# Mutating a helical minibinder against a betaproteobacterial transcriptional regulator

The target is a transcriptional regulator from Betaproteobacteria, possibly just one domain of it. Its binding site spans a helical surface and the neighbouring strands and loops.

Target sequence: MNIKAKAKKATKDLSPQAMEEVFARVAEYFNVLSEPSRLRIMYAVCSGEKSVSEVIELCGSSQANVSRHLTALHKAGILLRRKEGTTVFYSIADNATVEMCQTVCAKIAESLH

Starting 90-residue binder: SPEEELKKELEKLLSENEDLKDEAEEILKKKAERKGGGKEERAQFEKELDEFIEKADGVMEMVDKGEITIDEASEMFKKIREEVKEVGKQ

Binder helix 1 lies against target V52, S53 and the strand and loop residues between R81 and Y90. Binder helix 2 runs along target Q63, A64, R68, T71 and K75. All structures and binding outcomes here come from computation, not measurement. Each design is made from, and compared with, the best so far, called the working design.

## I53->Y

I53->Y, in helix 2, leaves predicted binding about the same. Tyrosine rests against target T71 as isoleucine does, while binder D64 loses a hydrogen bond to target Q63. The starting sequence remains the working design.

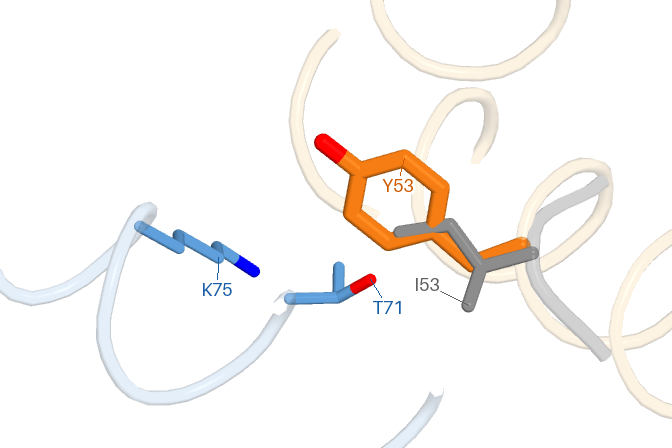
I53->Y beside target T71 and K75, with the old side chain gray, the new one orange and target residues blue. Dashes in these pictures mark polar contacts in a single prediction; some don't hold up in repeat predictions, and the text doesn't count them.

## L49->F

By the score, L49->F in helix 2 is a tie. Leucine has no steady target contact, whereas phenylalanine reaches target K75. Apparently that extra packing is worth little.

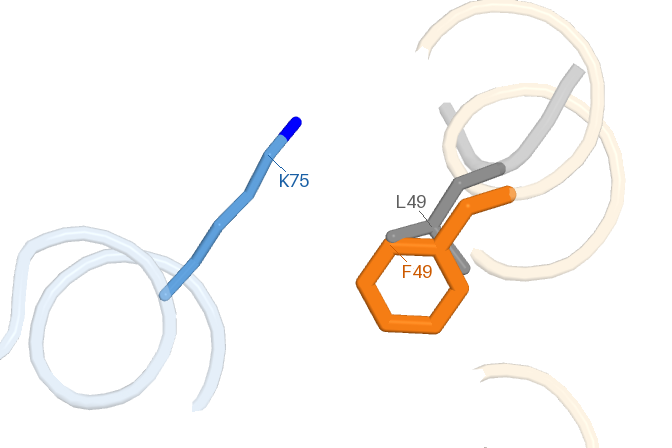
L49->F beside target K75.

## S15->E and M60->R

Together, S15->E and M60->R are expected to hurt badly. Binder S15 in helix 1 hydrogen-bonds to target K83 and the T86 backbone, while M60 in helix 2 lies against target Q63 and A64. The mutant cannot be placed reliably. Long charged side chains may suit neither spot, but their effects are not separated.

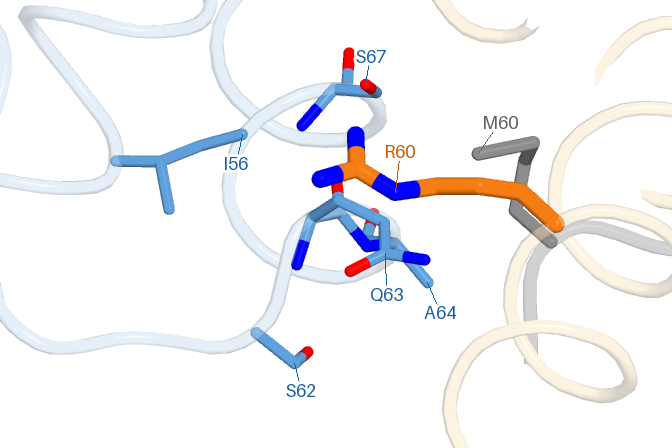
M60->R, overlaid on the earlier pose, near target I56, Q63, A64 and S67.

## D50->E

D50->E in helix 2 makes no real difference to predicted binding. Aspartate forms a salt bridge with target K75, which the longer glutamate only grazes, so this bridge seems dispensable.

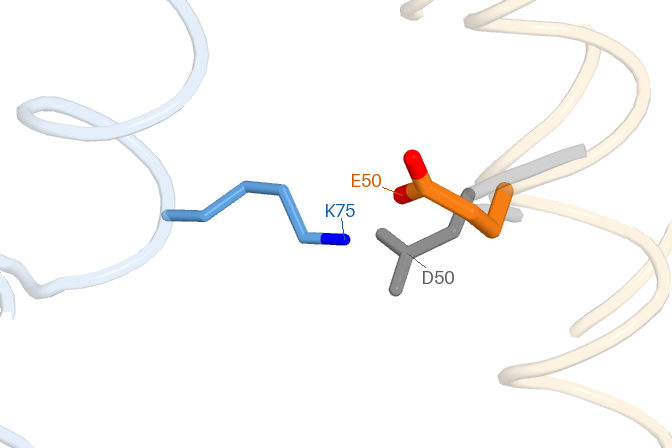
D50->E beside target K75.

## D22->E and I53->Y

Predicted binding is stronger with D22->E and I53->Y combined. In helix 1, residue 22 goes from a salt bridge with target R81 to a marginal contact, while Y53 keeps the packing against target T71. Elsewhere, binder L10 and E18 gain packing against target Q63 and V52 respectively, and binder N17 gains a hydrogen bond to target S67.

Helix 1 may be settling differently. Tyrosine alone is neutral, so the gain could come from E22 or from the pairing. Both mutations enter the working design.

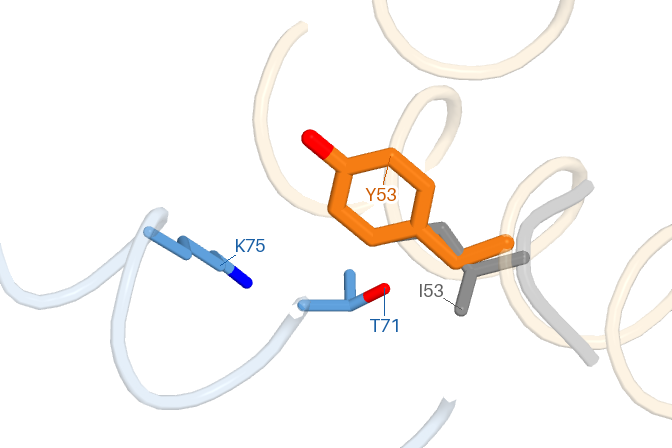
I53->Y in the double mutant, beside target T71 and K75.

## D64->E

D64->E in helix 2 is inferior by the score. Aspartate hydrogen-bonds to the backbone of target Q63 and A64, where a helix begins and exposed NH groups typically welcome a carboxylate. Glutamate keeps the charge, but its extra methylene may spoil the geometry. Its own contacts are uncertain.

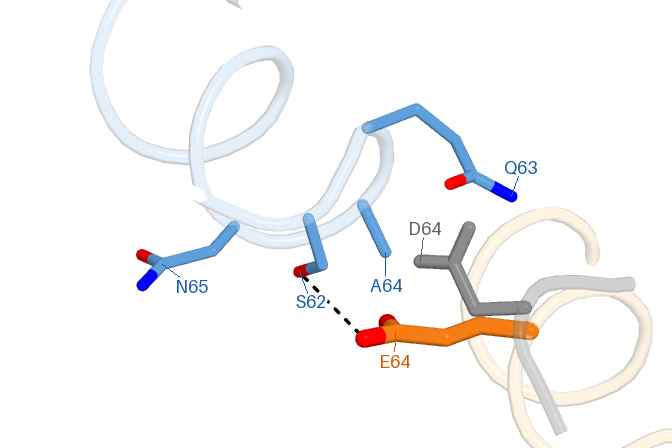
D64->E near target S62, Q63, A64 and N65.

## S15->D

With S15->D, predicted binding is much weaker. Serine's small hydroxyl suits its hydrogen bonds with target K83 and the T86 backbone. Aspartate might look attractive beside a lysine, but its side chain cannot donate a hydrogen bond. That is only a possible cause, since no dependable complex emerges.

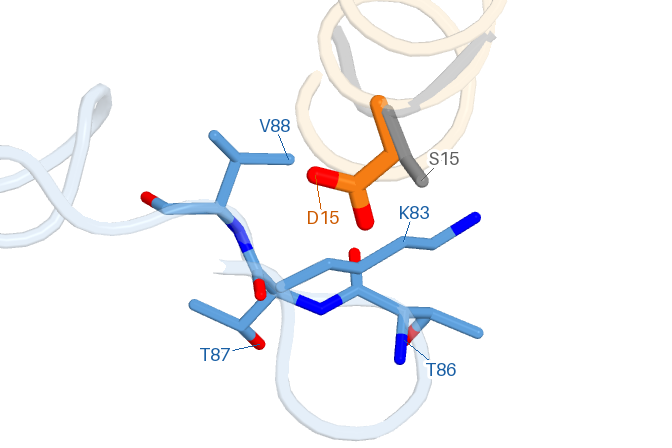
S15->D, overlaid on the earlier pose, near target K83, T86, T87 and V88.

## D64->Y

D64->Y is expected to hurt severely. A bulky ring replaces the compact carboxylate at the backbone of target Q63 and A64, and the binder's placement becomes uncertain. Tyrosine probably cannot cap that helix as aspartate does.

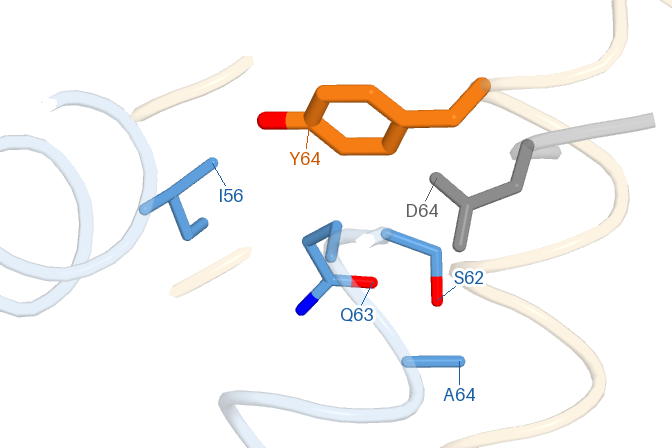
D64->Y near target I56, S62, Q63 and A64.

## D50->V and D64->S

The design with D50->V and D64->S is far inferior by the score. It removes one carboxylate facing target K75 and another facing Q63 and A64, and yields no trustworthy arrangement. The earlier designs make position 64 the likelier cause, though valine, a poor helix former, may contribute.

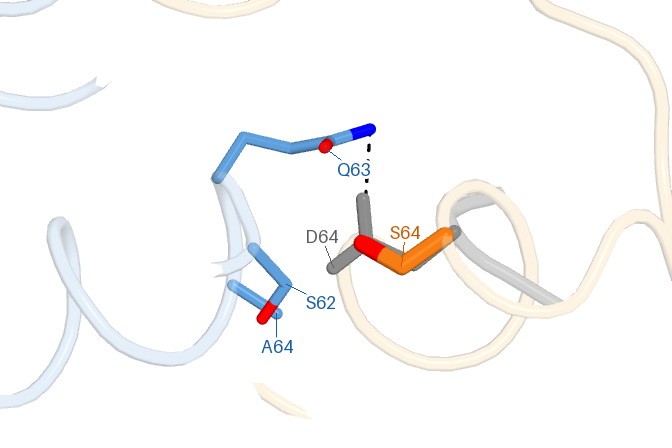
D64->S near target S62, Q63 and A64.

## E18->Q and E61->R

Pairing E18->Q with E61->R weakens predicted binding. In the working design, E18 in helix 1 forms a salt bridge with target R81, and E61 in helix 2 forms one with target R68. The new contacts are unresolved. R61 could repel target R68, but neither mutation is tested alone.

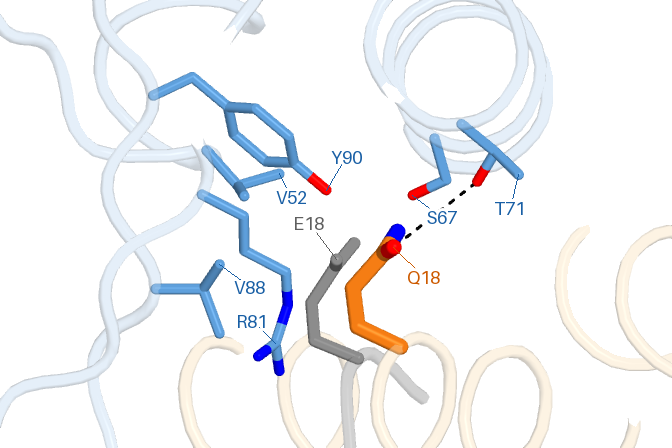
E18->Q near target V52, R81, V88 and Y90.

## E22->Q and E46->D

Predicted binding holds steady with E22->Q and E46->D. Residue 22 only brushes target R81 either way, so its charge seems unimportant here. In helix 2, shortening E46 reduces a salt bridge with target K75 to a faint contact, again suggesting that individual bridges to this lysine matter little.

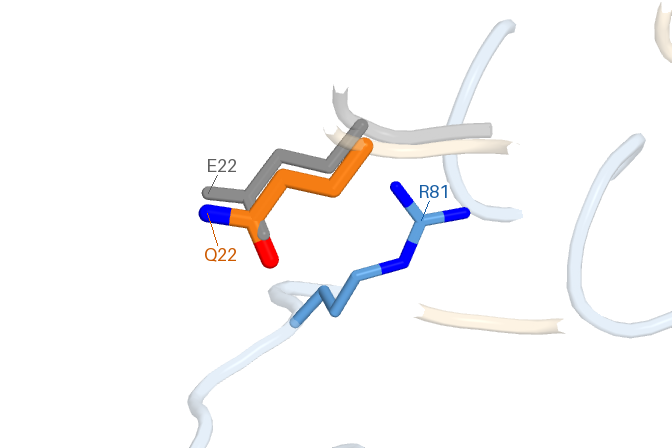
E22->Q beside target R81.

## M60->E

M60->E is expected to hurt. Methionine offers a flexible nonpolar surface to target Q63 and A64, and burying a carboxylate there would probably cost favorable interactions with water. The modelled complex is too uncertain to confirm this.

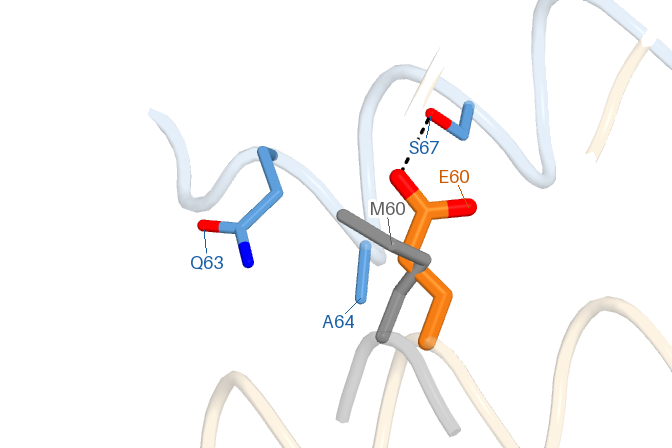
M60->E near target Q63, A64 and S67.

## L10->N

L10->N in helix 1 is superior by the score. Leucine simply leans against target Q63, whereas asparagine hydrogen-bonds to it. A polar amide plausibly makes a better neighbour for glutamine. N10 joins E22 and Y53 in the working design.

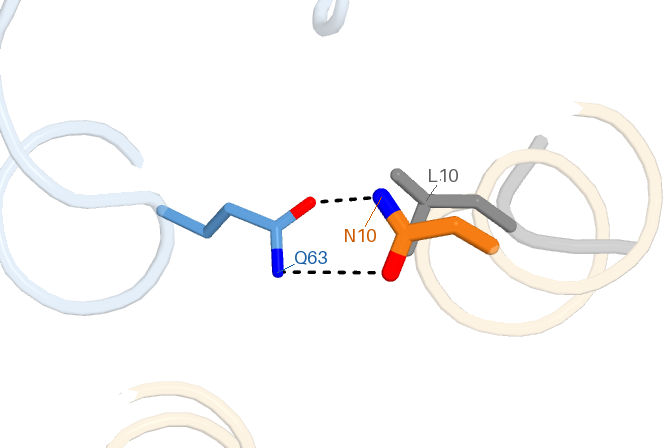
L10->N beside target Q63.

## E18->A

E18->A is expected to neither help nor hurt. Glutamate bridges to target R81, hydrogen-bonds to Y90 and touches V52, V88 and Y90; alanine keeps only V88. Nearby, binder S15 exchanges its bond to the target T86 backbone for one to K83, and binder N17 loses target S67. Glutamate's polar contacts may only just repay the cost of desolvating it. The working design keeps E18.

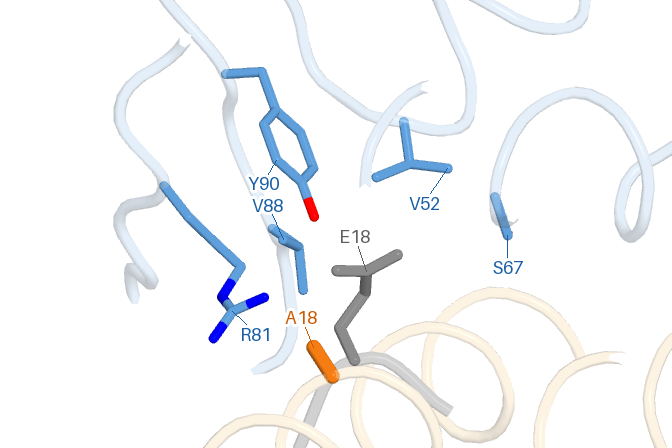
E18->A near target V52, R81, V88 and Y90.

## Y53->Q

Y53->Q comes out level by the score. Tyrosine sits against target T71, which glutamine hardly reaches, so close packing here appears optional. Y53 stays.

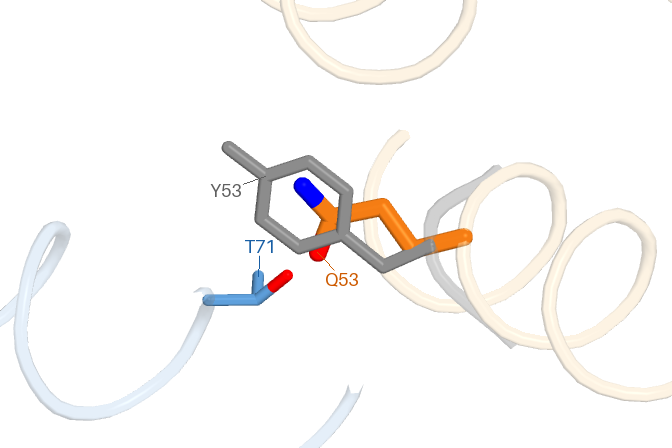
Y53->Q beside target T71.

## K21->N

Predicted binding is far weaker after K21->N in helix 1. Lysine hydrogen-bonds to target S67 and T71 and lies along T71, while asparagine retains only the T71 bond. Binder L14, N17 and E18 also lose contacts with target S53, S67 and V52 respectively. Lysine's reach may help seat this whole stretch of helix.

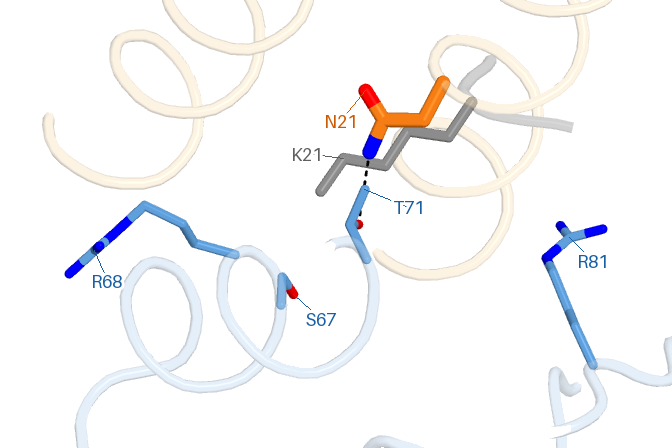
K21->N near target S67, R68, T71 and R81.

## E18->F

E18->F is expected to help. Glutamate's polar bonds to target R81 and Y90 give way to a ring lying across target R81, R82, K83 and V88. Arginine and lysine have long aliphatic stems, so this charged strand can plausibly offer a nonpolar platform. Since alanine is neutral, the ring probably matters more than removal of the acid.

Binder S15 gains contacts with target K83 and T86, and binder E54 gains a salt bridge to target R68. Meanwhile, binder L14 loses target S53 and I56, and N10 loses its bond to target Q63. F18 is carried forward.

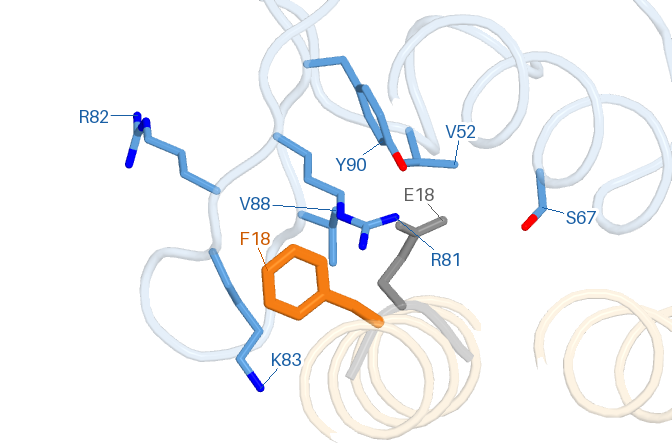
E18->F near target R81, R82, K83 and V88.

## D57->W

D57->W in helix 2 gives weaker predicted binding. Aspartate hydrogen-bonds to target S67 and nestles against S67 and R68. Tryptophan still touches R68 but shifts to target A64, bonding to its backbone. Binder N17 and K21 lose their bonds to target S67, and E61 loses its bridge to target R68. The ring seems to disrupt a polar network, and D57 stays.

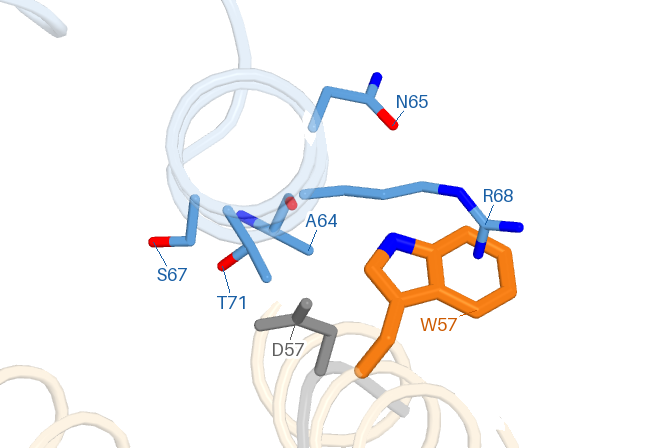
D57->W near target A64, S67, R68 and T71.

## The final design

The best design carries L10->N, E18->F, D22->E and I53->Y. Its predicted binding is much stronger than that of the start, and its interface is modelled with confidence.

Final sequence: SPEEELKKENEKLLSENFDLKEEAEEILKKKAERKGGGKEERAQFEKELDEFYEKADGVMEMVDKGEITIDEASEMFKKIREEVKEVGKQ

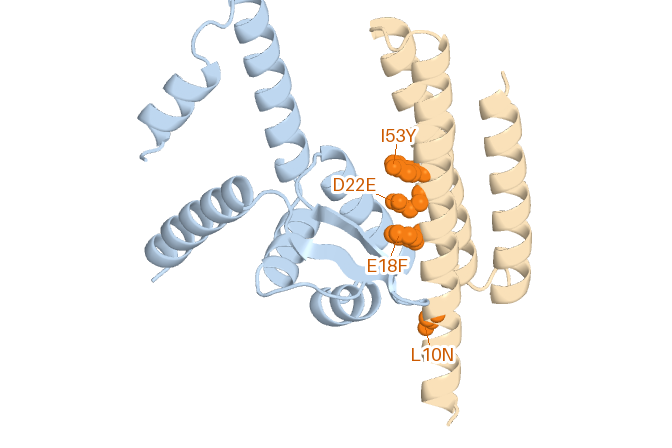
The final complex, with the target pale blue, the binder pale orange and side chains that differ from the start as orange spheres.

## What this target wants from a binder

On binder helix 1, the predictions favor a small hydroxyl at 15 beside target K83 and T86, an aromatic ring at 18 over the target strands, and a long lysine at 21 reaching target S67 and T71. Asparagine is preferred to leucine at 10, although its hydrogen bond does not persist. E22 with Y53 is favored as a pair, yet each position tolerates glutamine.

On helix 2, they favor aspartate at 57 by target S67 and R68, nonpolar methionine at 60 against target Q63 and A64, and a short carboxylate at 64 for the backbone of those same residues. Individual contacts with target K75 seem to matter little.

The changes to avoid are an acid at 15, a shorter side chain at 21, bulk at 57, charge at 60, and replacing D64, even with glutamate.